Mutating a minibinder against a histidine biosynthesis isomerase

The surface covered by the binder ran across strands, helices and loops of 1-(5-phosphoribosyl)-5-[(5-phosphoribosylamino)methylideneamino] imidazole-4-carboxamide isomerase from Cyclonatronum. It mixed hydrophobic side chains, charged groups and glycine-rich stretches of backbone. The binder, 86 residues long, met it with its second and third helices and a C-terminal loop.

Target sequence: MIRIPAIDLYDGKIVRLKQGSYEAVTVYADDPVSFADRLSEREDLPRLHIVDLNGARDGNFENLRLVEQIVKQTPLEVQMGGGIRRFEDVERLLQAGIHRVVSSSMAVNRQDEWLRALEEFGPGRCIFGMDLKDGKVAVGGWLETDDRSLEQLLAPMLSYGLTEVLCTDIARDGMMTGPNLPMYADLQKRFTDLNFIASGGVSSNDDLKRLEESGLFACVIGKAWLEGIVQI

Starting binder: HELKLKGSDEDKERAQEYYARLLEYKERLQNGEKITAEEFSEVTEMAREILKYLTDIDDRQEIYDIFPYIKVTYAIQNGIVGNFYF

Here is the predicted structure of the unmutated complex.
């Protein structure tokens, strides 16, 4: 199983958001480029997951210059999400040297543009961010669920060569309550041609071991890793 | 801006009023104000109510622009962890 360290960027800083904390934002590292450079000394961690909180907030990729520096100065394959709304956003991020984009609402609500991105840039450059609530895809910052079955929603993306799906159980996102192992087992059984990336709920090294034993392709780990609770 | 809405005249009027209130919440946050958990819950329910009656993809995208602004700003102000790929 590939272990993917995750960071959130806000106003040029690596930040940590903690549910139930009185503190709004904790700056975790002084310089994101130096942090990524130190991380890249690990030969067994080839990928870095970045959420652009500025992009998520208002569609402005204010951290893109910092991410470009990380891509230029390290061998890390950067995957980036947060505020990717249109085909032109995908094009801009990939042209900046970001290895993979992560998109959720665009892939559902502007699927024609998403399928065009899969076709033009290739499935190795595009990750579908699949947020699940009670087995249905949630969109619009989790305002709505899509009424299509997962089979119906994913079929066009599969026909365009989609391979990687970052799947989040909404109920466990940012929670230290353990991953939804039954959900990932079901998804892997239903969609044998997809590589699932687990996201959310990792609270211990035992959780990582259980995810690996389940045959998952990859896991994204942010909060528990940055807090030193989990070693990756 | 007038949303393209379906439903009864009452449903359309309510959805349009909720849209104006979402814009007011966004403006308050842009000005550095904080909102409460109760206010954020109200914002969430208003956004969902609007989305029930929208008939236009660009109007839907407008709500999907406004709500993430409010959600991310609220989360940053209160240290709330979430999925922010939208």
């Amino acid at each position: 199983m590939i272990r993917i360290p995750a960071i959130d960027l806000y106003d040029g800083k690596i930040v940590r958001l903690k549910q139930g904390s009185y503190e709004a934002v904790t700056v975790y590292a002084d310089d994101p480029v130096s942090f990524a450079d130190r991380l890249s000394e690990r030969e067994d961690l080839p990928r870095l997951h970045i959420v652009d909180l500025n992009g998520a907030r208002d569609g402005n990729f204010e951290n893109l210059r910092l991410v470009e520096q990380i891509v230029k100065q390290t061998p890390l394959e950067v995957q980036m999400g947060g505020g990717i709304r249109r085909f032109e956003d995908v094009e801009r991020l990939l042209q900046a040297g970001i290895h993979r984009v992560v998109s959720s609402s665009m892939a559902v609500n502007r699927q024609d543009e998403w399928l065009r991105a899969l076709e033009e840039f290739g499935p190795g450059r595009c990750i579908f961010g699949m947020d699940l609530k009670d087995g249905k895809v949630a969109v619009g910052g989790w305002l709505e669920t899509d009424d299509r079955s997962l089979e119906q929603l994913l079929a066009p993306m599969l026909s365009y060569g989609l391979t990687e799906v970052l799947c989040t159980d909404i109920a466990r996102d940012g929670m230290m309550t353990g991953p939804n192992l039954p959900m990932y087992a079901d998804l892997q059984k239903r969609f044998t041609d997809l590589n699932f990336i687990a996201s959310g709920g990792v609270s211990s090294n035992d959780d990582l071991k259980r995810l690996e034993e389940s045959g998952l392709f990859a896991c994204v780990i942010g909060k528990a890793w940055l807090e030193g609770i989990v070693q990756i | 801006h007038e949303l393209k809405l379906k439903g009864s005249d009452e449903d359309k009027e309510r959805a349009q009023e909720y849209y104006a209130r979402l814009l007011e919440y966004k403006e308050r946050l842009q000005n550095g104000e904080k909102i409460t958990a109760e206010e954020f819950s109200e914002v969430t329910e208003m956004a969902r109510e609007i989305l029930k009656y929208l008939t236009d993809i660009d109007d839907r995208q407008e709500i999907y622009d406004i709500f993430p602004y409010i959600k991310v700003t609220y989360a940053i102000q209160n240290g709330i962890v979430g999925n922010f790929y939208f």

All structures were predicted, and every verdict on binding was computed from their interfaces rather than measured. Each variant was made from the best design so far, called the template, and compared with it.

The first variant, Y69E with F86M, was less likely to bind, by the model. Binder Glu69 still lay against target Arg57 but lacked the tyrosine's backbone hydrogen bond to it. At the binder's tip, Met86 traded contacts with target Gly83 and Gly141 for His49, Val102 and Ser104. Either mutation could have been responsible, and neither was kept.

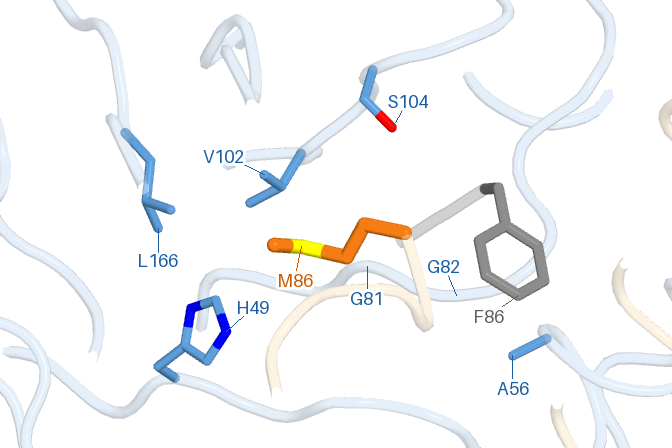
F86M, with the old side chain in gray, the new one in orange, and target residues including His49, Val102 and Ser104 in blue. In every panel, a dashed line is a polar contact in that particular model; the text counts only contacts that most of the models share.

I63V and V81P together raised the modelled likelihood of binding. Binder residue 63 only grazed target Leu143 in either form. Pro81 kept the valine's contact with target Gly174 and lost Leu17, while binder Asn83 gained a hydrogen bond to target Ser199. Proline may have stiffened the loop in a useful shape, though its effect was not isolated. Both mutations entered the template.

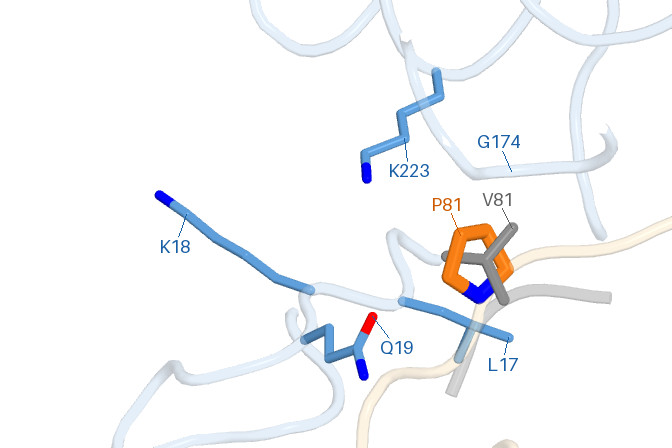
V81P near target Leu17, Gln19 and Gly174.

With F67I and N78Q, predicted binding became much less likely. In the binder's third helix, Phe67 had covered target Gly141 and Leu143, whereas isoleucine reached only Leu143. Gln78 lost the asparagine's faint contacts around target Gln19. A flat ring can lie closely against glycine backbone, so its removal was a plausible cause.

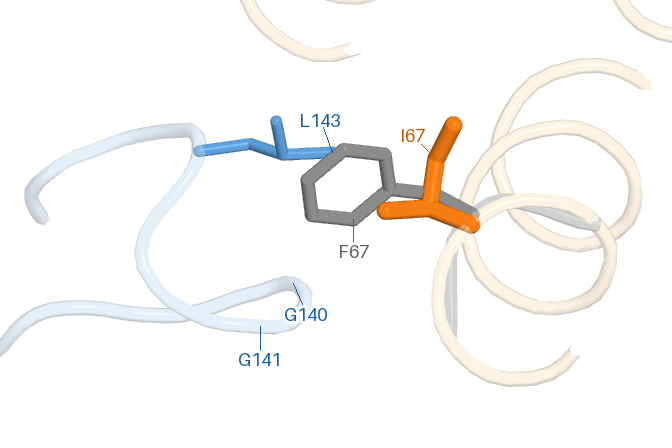
F67I beside target Gly140, Gly141 and Leu143.

The model rated L51A with Y69W less likely to bind than the template. Ala51, in the binder's second helix, still met target Glu144 but fell short of Leu143. Trp69 touched the same target residues as the tyrosine, Arg57 and Asp58. The variant thus seemed to give up hydrophobic contact without finding a new partner for the larger ring.

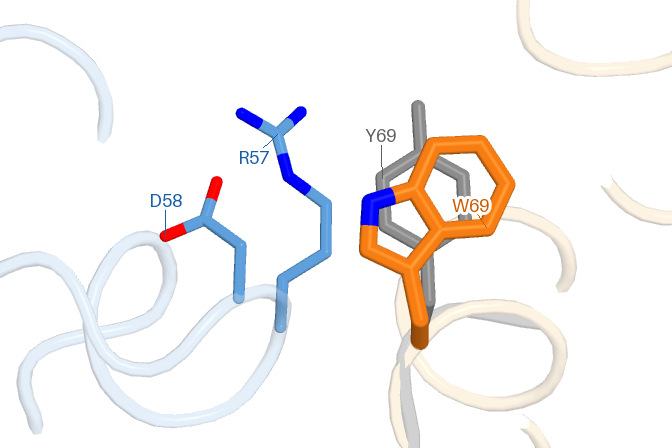
Y69W alongside target Arg57 and Asp58.

V72A and G79Y gave a variant far less likely to bind, by the model. Binder Ala72 retained target Arg57 but lost Ala56. In the binder's loop, Gly79 had formed backbone hydrogen bonds with target Lys18 and Gln19, which tyrosine replaced with a contact to Ser21. The salt bridge from binder Asp65 to target Arg85 also vanished. Glycine may have allowed a backbone shape that tyrosine could not easily adopt.

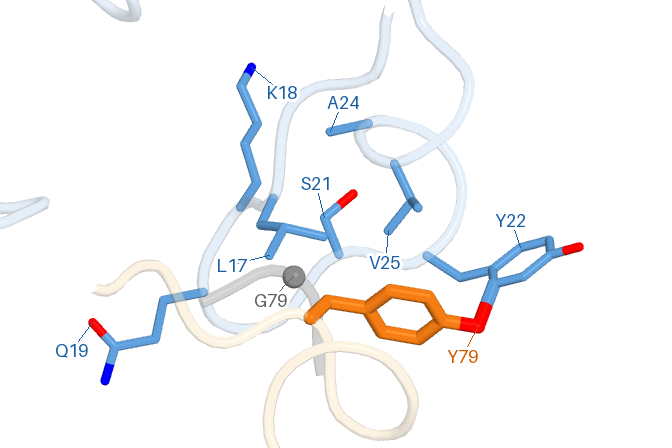
G79Y with target Lys18, Gln19 and Ser21.

Next came A47K and F84S, which made binding much less likely in the prediction. Binder Ala47 had rested against target Leu143, and binder Phe84 against target Leu53. The variant could not be placed reliably, so its contacts were unknown. Both mutations put polar groups where hydrophobic partners had been, which may have been the difficulty.

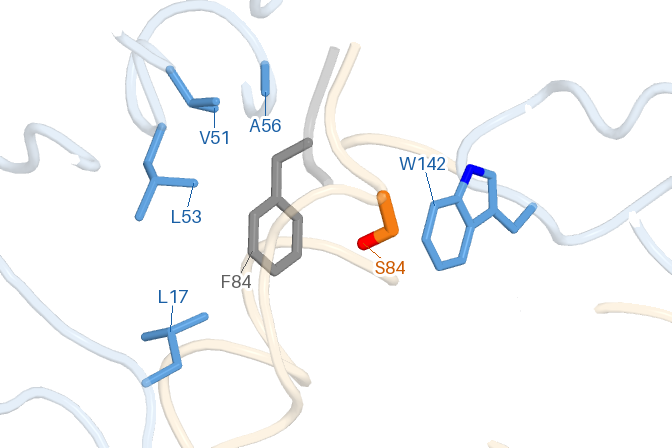
F84S and target residues including Leu17, Leu53 and Trp142.

I76L alone made the design more likely to bind, by the model. Both side chains, on the binder's third helix, lay against target Tyr10 and Val25. Elsewhere, binder Asn83 exchanged its hydrogen bond to target Ser199 for one to Asp131. Leucine branches farther from the backbone and generally suits helices better, so it may have fitted this patch more comfortably. Leu76 was carried forward.

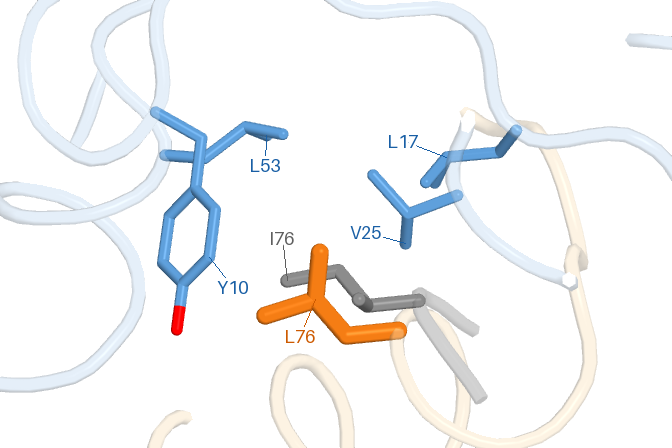
I76L among target Tyr10, Leu17, Val25 and Leu53.

F84E lowered the predicted likelihood of binding. The binder's phenylalanine had contacted target Leu17 and Leu53, but glutamate left them for Trp142 and came close to Asp173. Lost hydrophobic contact and repulsion between the acidic groups probably both contributed.

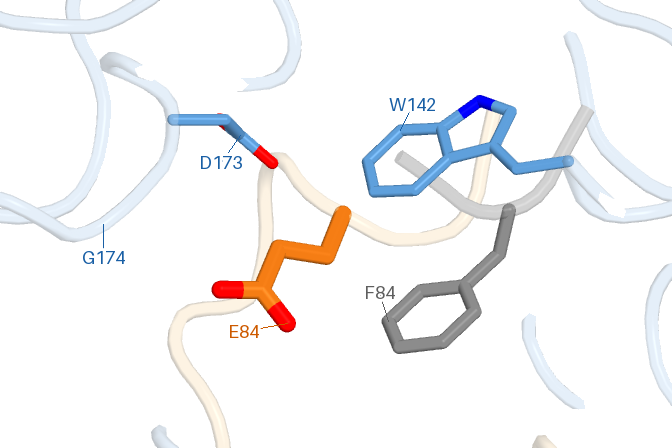
F84E near target Trp142 and Asp173, with the old binder laid onto the new pose.

A variant carrying Y64I and K71I was less likely to bind, according to the model. Binder Tyr64 had hydrogen-bonded to target Glu144, and binder Lys71 to the backbone of target Gly141. The isoleucines touched target Gly140 and Gly141, respectively, but their side chains could form neither bond. This edge of the site appeared to reward hydrogen-bond donors.

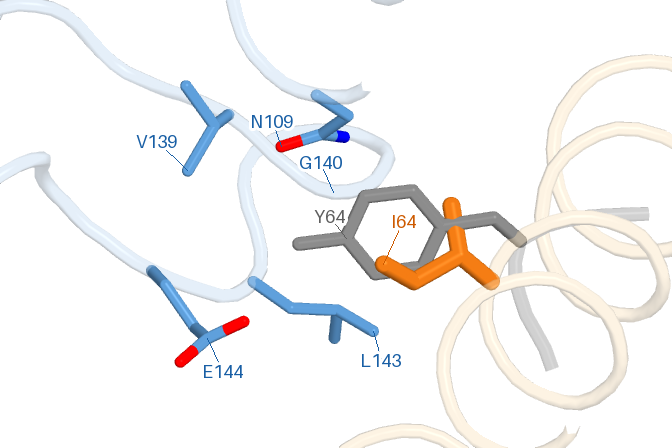
Y64I beside target Val139, Gly140 and Glu144.

After L76S, modelled binding was far less likely. Serine stayed in touch with target Tyr10 but no longer reached Val25. Because this mutation came alone, it gave direct evidence about binder position 76, where a small polar side chain seemed unable to cover the hydrophobic patch.

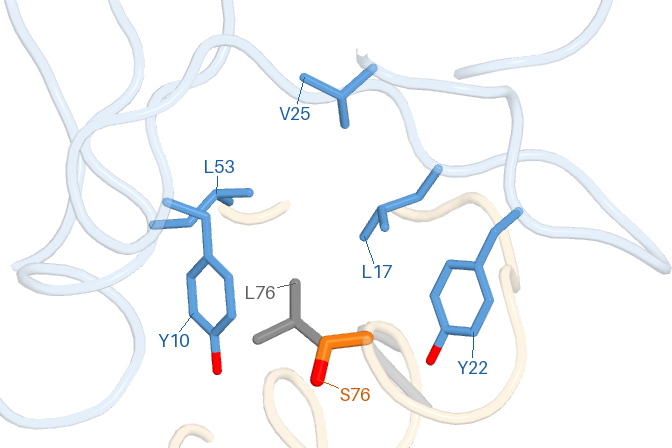
L76S with target residues including Tyr10 and Val25.

Pairing Y69W with G82Y left the design much less likely to bind, by the model. Binder Trp69 remained against target Arg57 but lost the backbone hydrogen bond to it and the contact with Asp58. Binder Gly82 had only brushed target Asp173, whereas Tyr82 leaned on target Trp142. That added aromatic contact did not rescue the pair, perhaps because replacing glycine strained the loop.

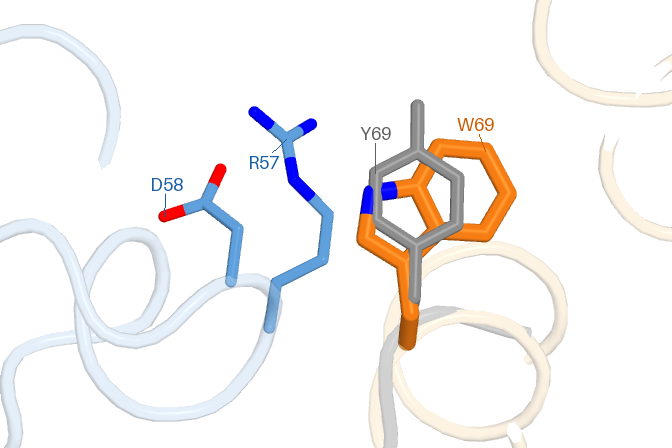
Y69W next to target Arg57 and Asp58.

For L51W with L76F, the model judged binding far less likely. Binder Trp51 left target Leu143 for Val139 and Gly140, and Phe76 left target Val25 for Leu53. The salt bridge between binder Arg60 and target Glu144 was lost, although another formed between binder Asp58 and target Arg110. One or both rings may have been too bulky for places that had accommodated leucine.

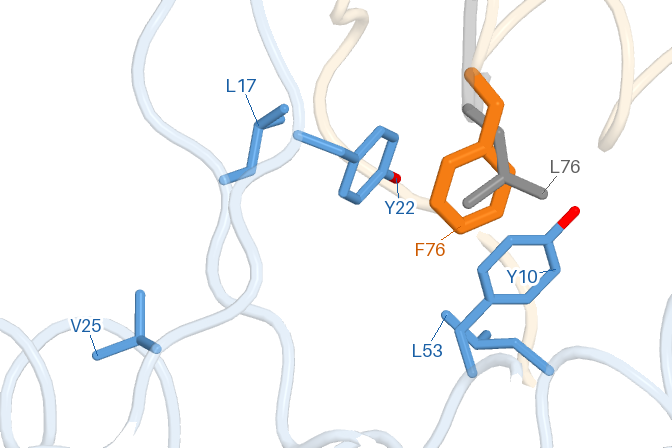
L76F among target Tyr10, Val25 and Leu53.

F67K combined with G79Y sharply reduced the computed likelihood of binding. The binder shifted on the target. Its Lys67 kept contact with target Leu143 and hydrogen-bonded to the Gly141 backbone, while its Lys71 lost the bond to that same glycine. Tyr79 again gave up the backbone pairing with target Lys18 and Gln19, this time touching Val27, which added to the suspicion that the binder's loop needed glycine here.

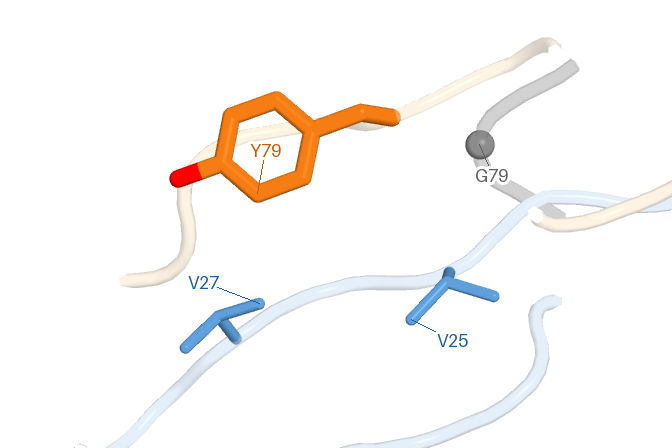
G79Y near target Val25 and Val27, with the old binder superimposed on the new pose.

The F67G and T73V variant was predicted to be much less likely to bind. Glycine removed the binder's ring from target Gly141 and Leu143 and made no lasting contact of its own, and binder Lys71 lost its bond to Gly141. Val73 pressed more fully against target Arg57 than threonine had. The missing ring, and glycine's tendency to loosen helices, offered the likelier explanation.

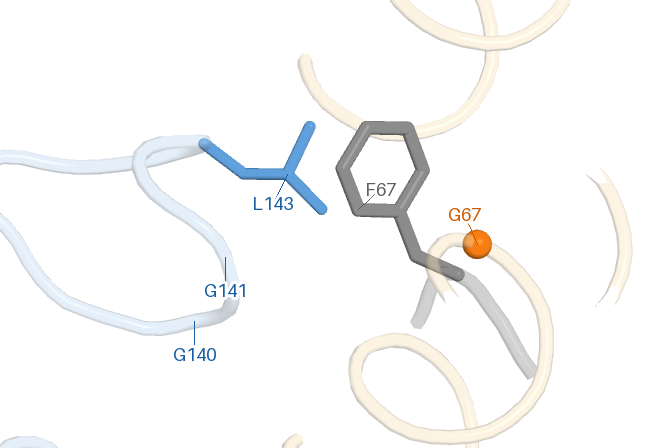
F67G opposite target Gly140, Gly141 and Leu143.

A75G by itself made binding far less likely, by the model. Binder Ala75 had made only glancing contact with target Leu17, and glycine made none that persisted. Yet the binder moved, losing hydrogen bonds from its Gly79 to target Lys18 and from its Asn83 to target Asp131. The small direct contact hardly explained the result, so alanine may have served mainly to steady the helix leading into the loop.

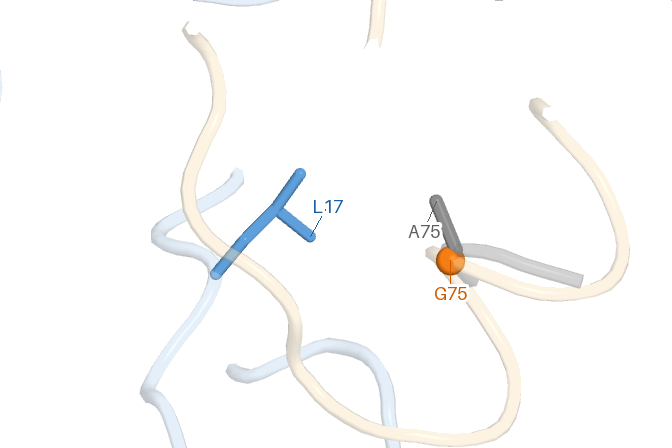
A75G beside target Leu17.

With P68M and F86Q, the design was more likely to bind, by the model. Binder residue 68 only skimmed the target near Ala56 and Arg57 before and after, although removing proline may have relaxed the third helix. Phe86 had simply rested on target Gly141. Gln86 instead lay against target Ser104 and Val139 and hydrogen-bonded to Ser105, Asp131 and the backbone of Ala138, Gly140 and Gly141. An amide can both donate and accept hydrogen bonds, which seemed to suit this polar pocket. Binder Asp58 also gained a salt bridge to target Arg110. The effects of the mutations could not be separated, and both joined the template.

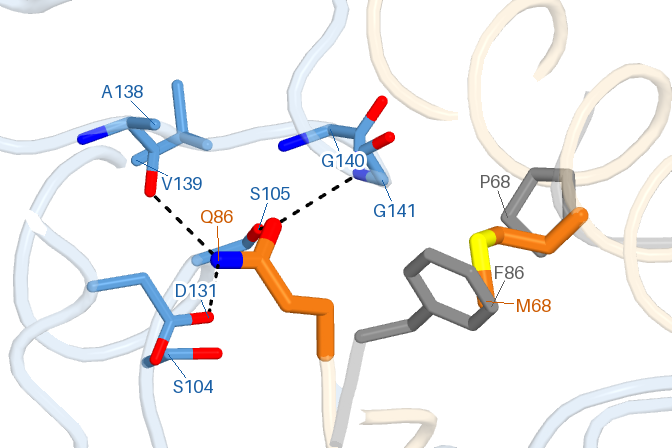
F86Q and P68M, with target residues including Ser105, Asp131, Ala138 and Gly141.

Y85H left the design about as likely to bind as before, in the model's estimate. Like the binder's tyrosine, histidine contacted target Gly81 and Val102 and hydrogen-bonded to Asp131. It lost target Gly129 and Leu166 but added hydrogen bonds with Gly82 and Ser104. The polar gains apparently balanced the lost packing, and the template kept Tyr85.

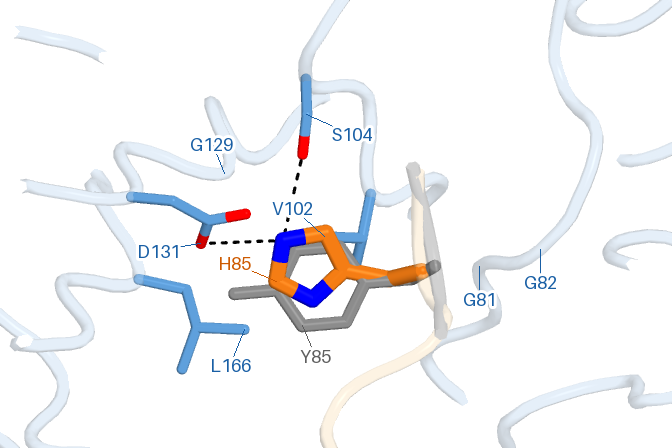
Y85H among target Gly81, Val102, Ser104 and Asp131.

R48I together with K71V was far less likely to bind, by the model. Binder Ile48 kept contact with target Leu143 and removed a positive charge near Lys133, but lost arginine's hydrogen bonds to the backbone of target Trp142 and Leu143. Val71 no longer reached target Gly141, and the binder changed position. Losing these backbone bonds seemed to outweigh any relief from repulsion.

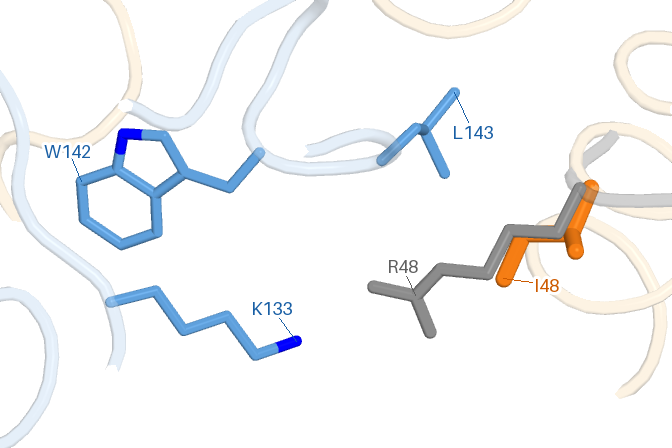
R48I near target Lys133, Trp142 and Leu143.

The best design overall carried I63V, P68M, I76L, V81P and F86Q. By the model, it was far more likely to bind than the starting binder, and its interface was predicted with confidence.

Final binder: HELKLKGSDEDKERAQEYYARLLEYKERLQNGEKITAEEFSEVTEMAREILKYLTDIDDRQEVYDIFMYIKVTYALQNGIPGNFYQ

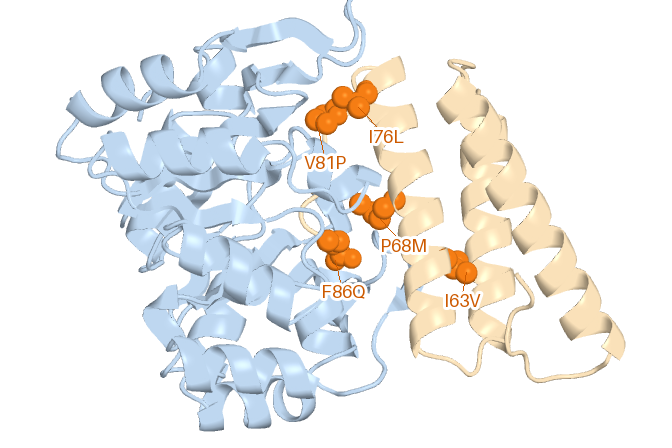
The whole final complex, with the target in pale blue, the binder in pale orange, and side chains that differ from the start as orange spheres.

Taken together, the predictions favored a binder that held the target's stretch from Gly140 to Glu144 with both hydrophobic and polar groups. Binder Ala47, Leu51 and Phe67 covered target Leu143, while binder Arg48, Tyr64 and Lys71 supplied hydrogen bonds, though the evidence for these came from paired mutations. Binder Asp58, Arg60 and Asp65 formed salt bridges but were never varied. Single mutations supported leucine at binder position 76, a hydrophobic ring over an acid at 84, alanine over glycine at 75, and either tyrosine or histidine at 85. The favored loop also had glycines at 79 and 82, proline at 81 and a hydrogen-bonding glutamine at 86. The changes to avoid, by these predictions, were glycine in the third helix, bulky rings in place of the loop glycines or interface leucines, polar groups on the hydrophobic patches, and aliphatic replacements for the side chains that bonded to the target's backbone.